Designing a nanobody against a DUF5348 domain-containing protein

Target sequence: MVNIYRGTLVLNELGRYEIDGTSIYFTSGDQIEYLVNKVWKISRVEHNGEDYYLVADPGLKMLGLTARARI

Starting nanobody: EVQLVESGGGLVQPGGSLRLSCAASGRISVGAVIGWFRQAPGKGRELVASIRLSGGRTYYPDSVEGRFTISRDNAKRMVYLQMNSLRAEDTAVYYCAARDGNPYSTEWVYWGQGTQVTVSS

A model of the two together, with the target as the first chain:
């Protein structure tokens, strides 16, 4: 029932971070799983008026992270 | 943006069952919500079921609770509405619609063309 989509975050033409090679993107309020130092972390995605950020890691650049979505 | 195409409408007798399908294509957010609306002649659109694609949380108004079931198959990009115990008052055009899960916007932005359901003897 649950499908896992995994890949590198890129910026799509809507201005959202998307898992490259998929049509799955993240916007405010969405949950994301991402890889930091070989460890998977979970955060909510929010927007601060300039860019989207990870509430759990607000200084971490989202572009280029390995991420996944369960849907 | 996402494109939605409904199918499965038709003529059915009172007490009968019908399954509607909604095919989704294009870009979709993780927290997207897909809903089924209906519109009878001379009336406004009424939400009759919704499902959040992530986690599968559903909603039904009292008018259809226990009779209608929404479900999803995310691998196939499909959302279904199973309608049981159909009544004449369920006669309407049924629309599939979508919104993202952004808590600052509850607007249903994407709509299909609709599929007719007629419940008649």
């Amino acid at each position: 029932m649950v499908n896992i989509y995994r890949g590198t975050l890129v910026l799509n033409e809507l201005g959202r971070y998307e898992i490259d090679g998929t049509s799955i993107y993240f916007t405010s309020g969405d949950q994301i799983e991402y890889l930091v130092n070989k460890v998977w972390k979970i955060s909510r995605v929010e927007h601060n008026g300039e860019d989207y950020y990870l509430v759990a890691d607000p200084g971490l650049k989202m572009l280029g992270l390995t991420a996944r979505a369960r849907i | 943006e996402v494109q939605l195409v409904e199918s499965g409408g038709g003529l059915v007798q009172p007490g009968g069952s019908l399954r509607l399908s909604c095919a989704a294509s294009g870009r979709i957010s993780v927290g997207a919500v897909i809903g089924w609306f209906r519109q009878a002649p001379g009336k406004g659109r009424e939400l009759v079921a919704s499902i959040r694609l992530s986690g599968g949380r559903t909603y039904y108004p009292d008018s259809v609770e226990g009779r209608f079931t929404i479900s999803r198959d995310n691998a196939k990009r499909m959302v279904y509405l199973q309608m049981n115990s159909l009544r004449a008052e369920d006669t309407a055009v049924y629309y599939c619609a979508a919104r993202d899960g952004n808590p600052y916007s509850t607007e249903w932005v994407y709509w299909g063309q609709g599929t007719q359901v007629t419940v008649s003897s």

The site on this DUF5348 domain-containing protein centered on a strand containing I24, Y25 and F26, with the acidic E13, E18 and D30 nearby and I71 at the end of the chain. Residues are numbered sequentially along each chain, without an antibody numbering scheme. All structures and binding changes here were computed, not measured at the bench.

In the starting design, CDR1 lay along that strand, with I28 and V30 hydrogen bonding to the target backbone at S23 and Y25. The nanobody's R27 formed salt bridges with target E13 and E18. Its S54 in CDR2 and N74 in the framework met target I71, while D100 in CDR3 rested against target T27. Each variant was built on the running best and compared with it.

1. S29R and G31Q, both in CDR1, were together predicted to stabilize the complex. S29 had rested only on target Y25, whereas the longer arginine also reached target T27 and formed a salt bridge with D30. Q31 lay against that same aspartate, replacing the glycine's backbone hydrogen bond. Elsewhere, the nanobody's V30 picked up target I24, and its P103 picked up T27 and S28. The new charge pair was a plausible source of the gain, though the substitutions were not separated. This variant became the running best.

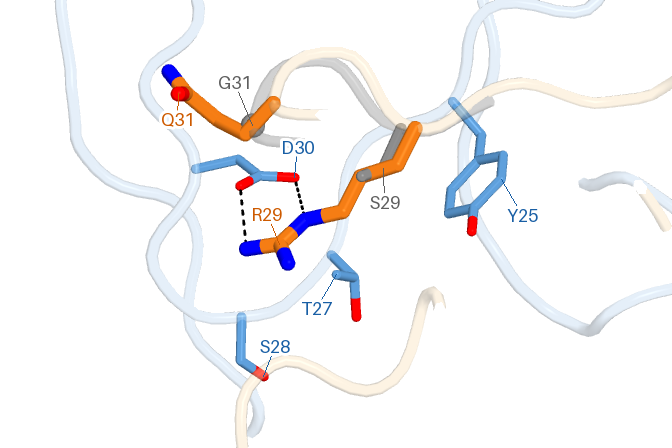
S29R and G31Q beside target Y25, T27, S28 and D30, with old side chains in gray, new ones in orange and target residues in blue. In every panel, a dashed line is a polar contact in that particular model; the text counts only contacts that most of the models share.

2. The next CDR1 pair, I28L and Q31S, was predicted to be helpful. Leucine kept the backbone hydrogen bonds that isoleucine had made with target S23 and Y25. S31 hydrogen bonded to target D30, which glutamine had merely leaned on, and a short hydroxyl side chain is a natural partner for a carboxylate. The nanobody also gained hydrogen bonds from R29 to the backbone of target S28 and from the backbone of framework A75 to target Y5. Both substitutions were carried forward.

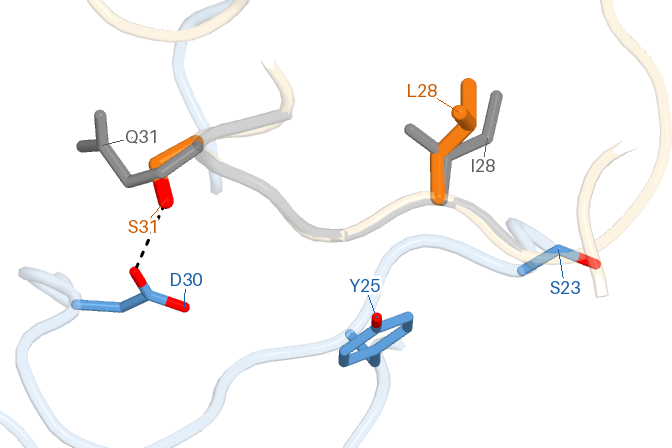
I28L and Q31S with target S23, Y25 and D30.

3. S54D, alone in CDR2, was predicted to stabilize the complex. Serine had only grazed target R70 and I71. Aspartate settled against I71, as did the nanobody's V30. A negative charge may have suited the neighborhood of R70, but no salt bridge appeared, so that explanation remained tentative. D54 joined the running best.

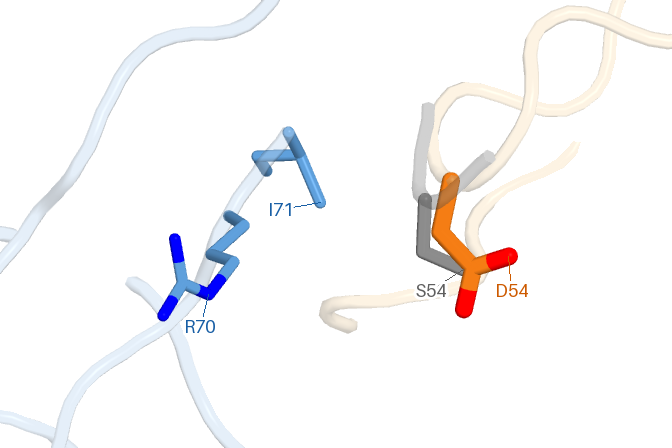
S54D near target R70 and I71.

4. D54A was predicted to be very harmful. Aspartate had rested on target I71, but with alanine the nanobody had no reliable placement on the target at all. Since serine had also supported a bound model, this position may have needed a small polar group. One lost contact hardly explained so large a drop, however. The running best kept D54.

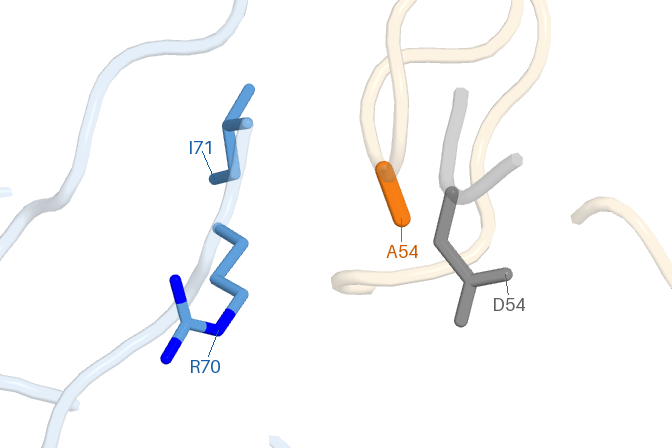
D54A with target R70 and I71.

5. L28I and R29S restored two starting residues in CDR1 and were predicted to destabilize the complex severely. No convincing bound arrangement remained. Isoleucine had made the same backbone bonds as leucine in earlier designs, while serine was too short and neutral to reproduce arginine's salt bridge with target D30. That made R29S the likelier cause, although the pair could not settle the question. Neither was kept.

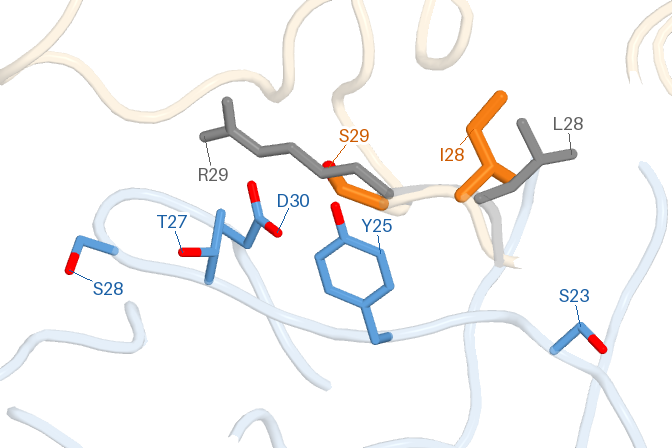
L28I and R29S alongside target S23, Y25, T27, S28 and D30.

6. Y104D in CDR3 was predicted to be harmless, leaving the design about where it stood. Tyrosine had only brushed target S28, and aspartate found no lasting partner. The nanobody's R27 gained packing against target E18, while its E1 lost contact with L14 and a hydrogen bond to Y25. Position 104 seemed peripheral enough to accept very different chemistry. With nothing gained overall, Y104 stayed.

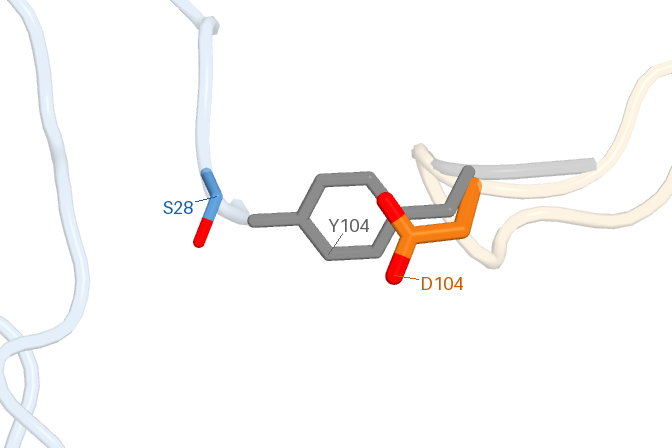
Y104D near target S28.

7. Combining R29S in CDR1 with S105P in CDR3 was predicted to be strongly harmful. The complex could no longer be modelled with confidence. S105 had no regular contact to lose, whereas R29 had engaged target Y25, T27, S28 and D30. Losing the arginine was again a reasonable explanation, but proline restricts the backbone and could also have reshaped CDR3. The running best was unchanged.

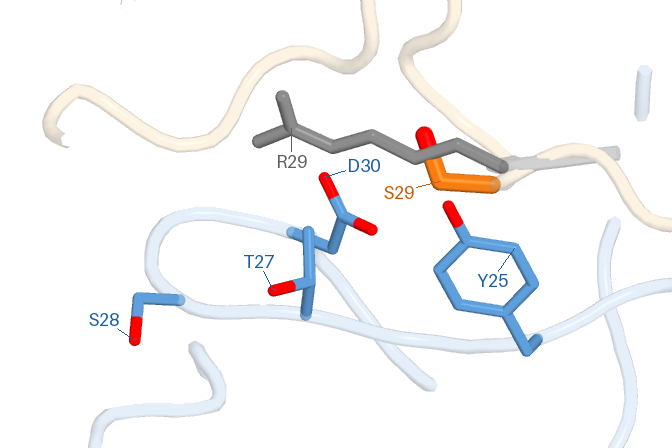
R29S with target Y25, T27, S28 and D30.

8. G26Q and V30M, both in CDR1, were predicted to destabilize the complex greatly, and the binding geometry became uncertain. The nanobody's V30 had nestled among target I24, F26, D30 and I71 while its backbone paired with Y25. Valine is compact and favors strands, so the longer methionine may have fitted poorly. G26 had only skimmed target S23, but replacing a glycine can remove a backbone shape that a loop needs. The pair was dropped.

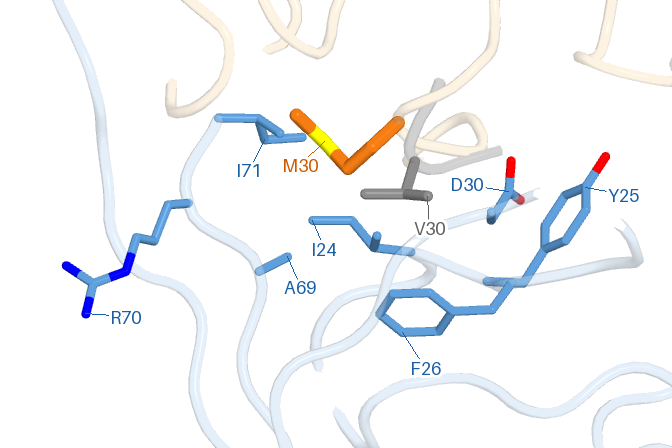
V30M laid onto the earlier design's pose, among target I24, Y25, F26, D30 and I71.

9. For R29S with S31G, the predicted destabilization was large. These CDR1 substitutions removed both side chains that bonded to target D30, and no dependable model of the complex emerged. The starting design had been modelled on the target with this same serine and glycine, so their effect may have depended on the other changes made since. R29 and S31 were retained.

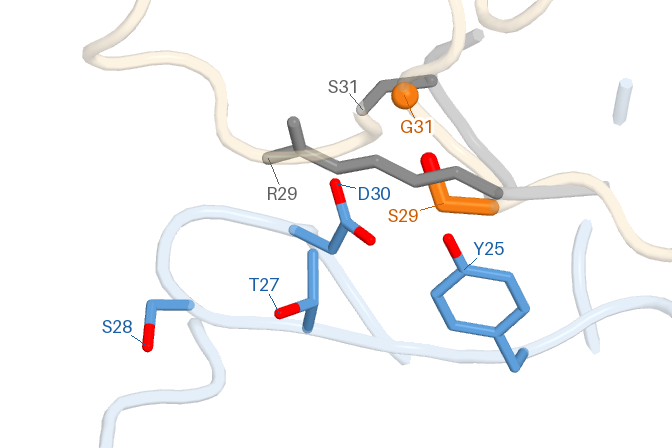
R29S and S31G beside target Y25, T27, S28 and D30.

10. S31K in CDR1 and G101V in CDR3 were predicted to be highly harmful, leaving the nanobody without a well-defined position. Lysine might seem a good match for target D30, but it removed the serine's short hydrogen bond and put a second positive charge near R29. G101 had lain just within reach of target R16, Y25 and T27, where a branched valine may have been crowded. Either could have been responsible, and neither was adopted.

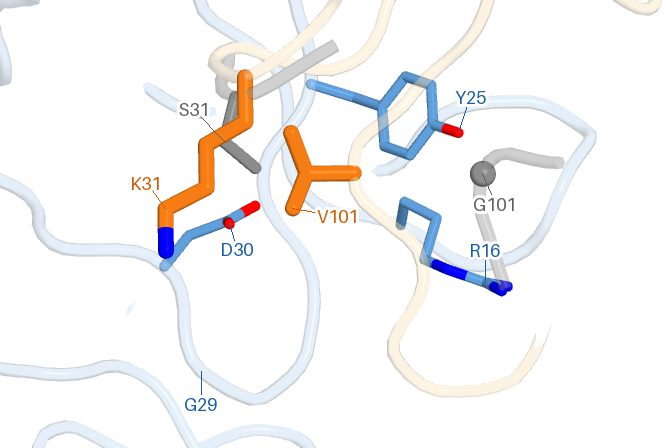
S31K and G101V with target R16, Y25, G29 and D30.

11. R29T by itself was predicted to destabilize the complex sharply. Arginine had stretched across target Y25 and T27, hydrogen bonded to the backbone of S28 and paired with D30. With threonine, no trustworthy bound arrangement was found. This single substitution tied the loss directly to CDR1 position 29, and suggested that a short neutral side chain lacked the reach and charge needed there. R29 stayed in the running best.

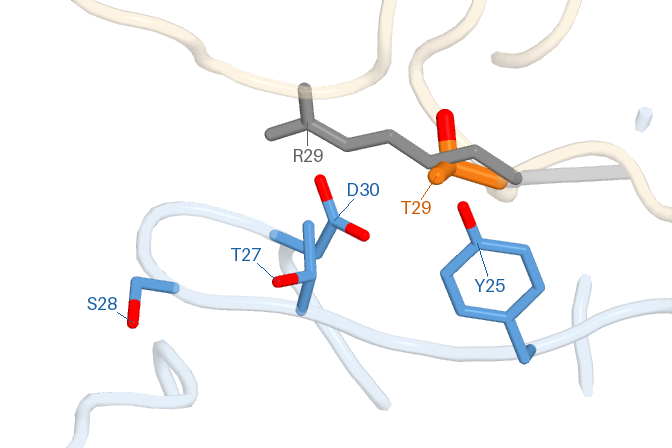
R29T facing target Y25, T27, S28 and D30.

12. R57G in CDR2 and N102D in CDR3 were predicted to be helpful. Position 57 had no persistent target contact before or after, and position 102 only grazed target R16 as either asparagine or aspartate. The contacts therefore did not explain the gain. A longer-range attraction between D102 and R16 was possible, as was a change in CDR2 flexibility. Both substitutions entered the running best.

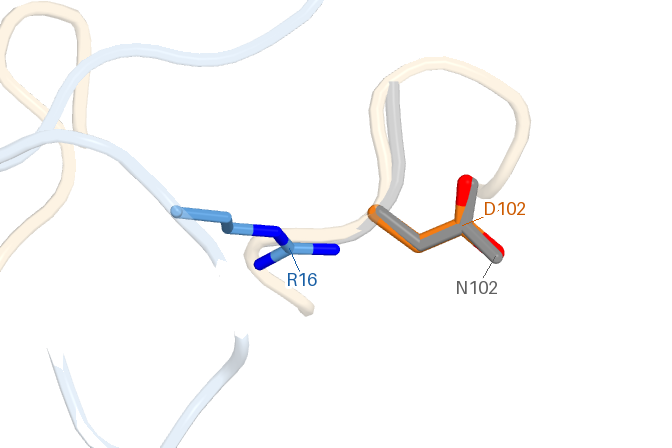
N102D near target R16.

13. R27Y in CDR1, together with P103Q in CDR3, was predicted to be harmful. Tyrosine preserved the packing on target L14, S23 and Y25, added N12 and hydrogen bonded to E13. It could not replace arginine's salt bridges with E13 and E18. Glutamine still touched target S28 but lost the proline's contact with T27. The missing charge probably mattered at this acidic patch, though the CDR3 change may have contributed. The variant was set aside.

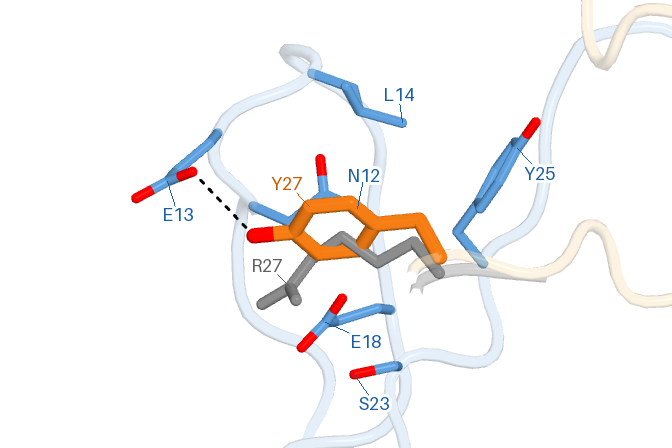
R27Y among target N12, E13, L14, E18, S23 and Y25.

14. The CDR1 substitutions G26A and R27E were predicted to destabilize the complex drastically. No credible placement survived. Glutamate put a negative charge where arginine had paired with target E13 and E18, probably turning attraction into repulsion. That fitted the milder loss in the variant with a neutral tyrosine there. Alanine also removed the flexible glycine near target S23, which could have added to the effect. G26 and R27 remained.

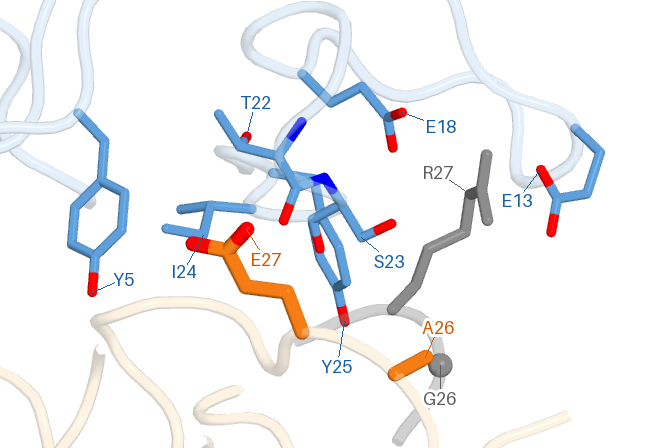
G26A and R27E laid onto the earlier design's pose, near target E13, E18, S23 and Y25.

15. R29K in CDR1 with D102F in CDR3 was predicted to do substantial harm, and the complex was no longer reliably defined. Lysine kept the positive charge but lacked arginine's flat, branched head, which may have been needed to bond with target D30 and the S28 backbone at once. Phenylalanine, meanwhile, put a bulky ring in place of an acid near target R16. Lysine was thus not tested cleanly, and both substitutions were discarded.

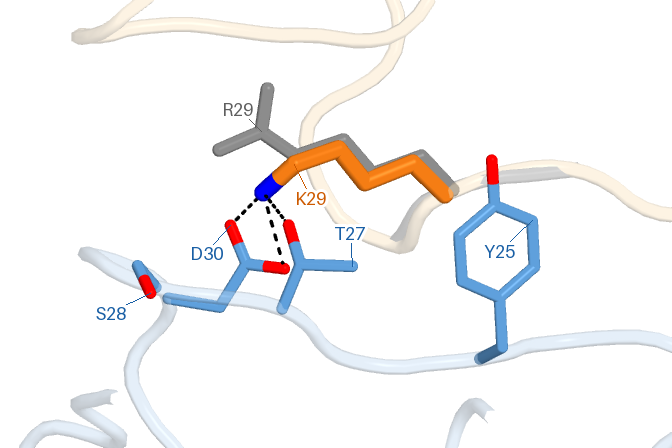
R29K with target Y25, T27, S28 and D30.

16. D54W in CDR2 and P103V in CDR3 were predicted to be severely destabilizing. The nanobody's position again became uncertain. In the running best, D54 by now only brushed target I71, while P103 rested on target T27 and S28. Tryptophan, like alanine, departed from the small polar residues that had been accommodated at 54, and valine removed a ring that may have held CDR3 in shape. The running best kept both residues.

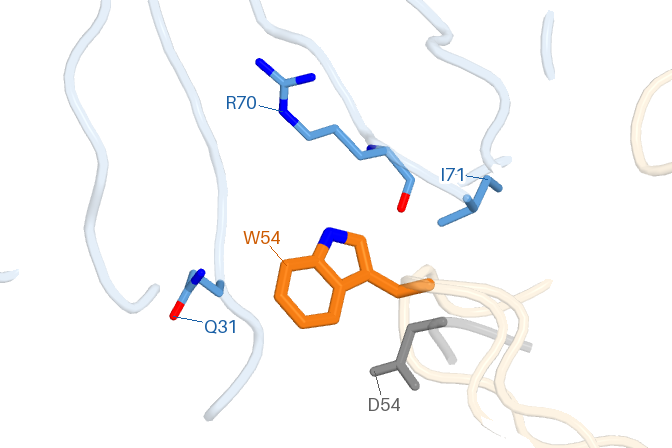
D54W near target Q31, R70 and I71.

17. L28I in CDR1 and G101L in CDR3 were predicted to destabilize the complex markedly, although a bound model remained. I28 kept the backbone bonds to target S23 and Y25. L101 lay against target L14 and Y25, where glycine had only skimmed R16, Y25 and T27. However, the nanobody's R27 lost its packing on target E13, and its V30 lost I71. The added bulk may have nudged CDR1 out of place, though a contribution from L28I could not be excluded. Neither was carried forward.

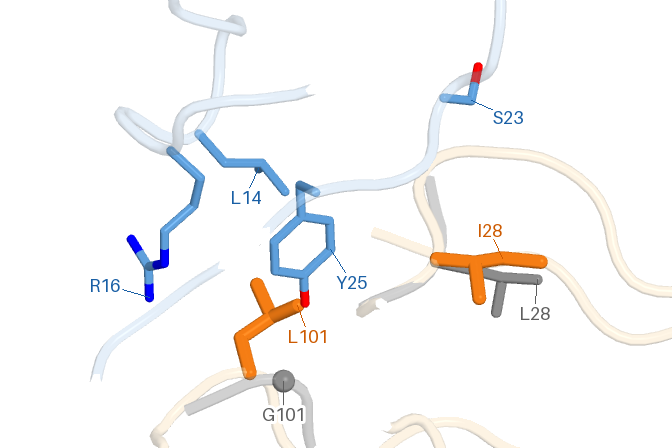
L28I and G101L with target L14, R16, S23 and Y25.

The best design overall was variant 12, carrying I28L, S29R, G31S, S54D, R57G and N102D. It was predicted to form a far more stable complex than the starting nanobody, with a confidently modelled interface.

Final nanobody: EVQLVESGGGLVQPGGSLRLSCAASGRLRVSAVIGWFRQAPGKGRELVASIRLDGGGTYYPDSVEGRFTISRDNAKRMVYLQMNSLRAEDTAVYYCAARDGDPYSTEWVYWGQGTQVTVSS

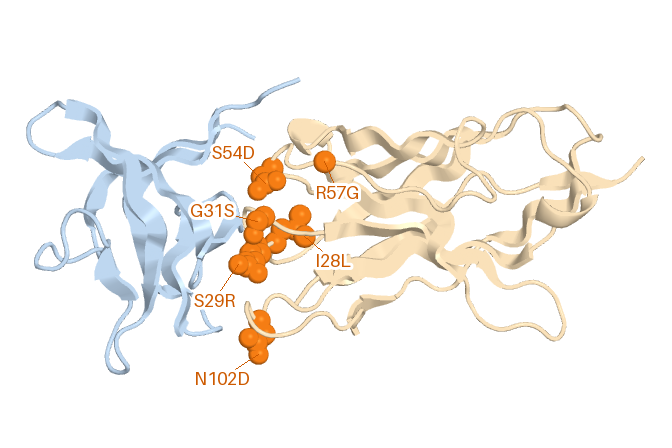
The whole final complex, with the target in pale blue, the nanobody in pale orange and side chains that differ from the start as orange spheres.

Against this target, the predictions favored an interface carried by CDR1 positions 27 to 31. L28 and the compact V30 paired their backbones with the target at S23 and Y25, and V30 also filled the space by target I24, F26 and I71. Arginine suited position 27, facing target E13 and E18, and had the clearest support at 29, facing D30. A small hydrogen bond donor, S31, gave that aspartate a second partner. Around this core, the nanobody's P103 covered target T27 and S28, and framework residues R72, N74, A75 and R77 added hydrogen bonds to target I71, Y5 and T22.

The predictions also favored aspartate at nanobody position 54 and, for unclear reasons, G57 and D102 as a pair, while position 104 appeared tolerant. They argued most directly against threonine at 29 and alanine at 54. With less certainty, because the substitutions came in pairs, they discouraged removing or reversing the charge at 27, putting serine or lysine at 29, lengthening V30 or S31, adding bulk at 54 or 102, and replacing G26, G101 or P103.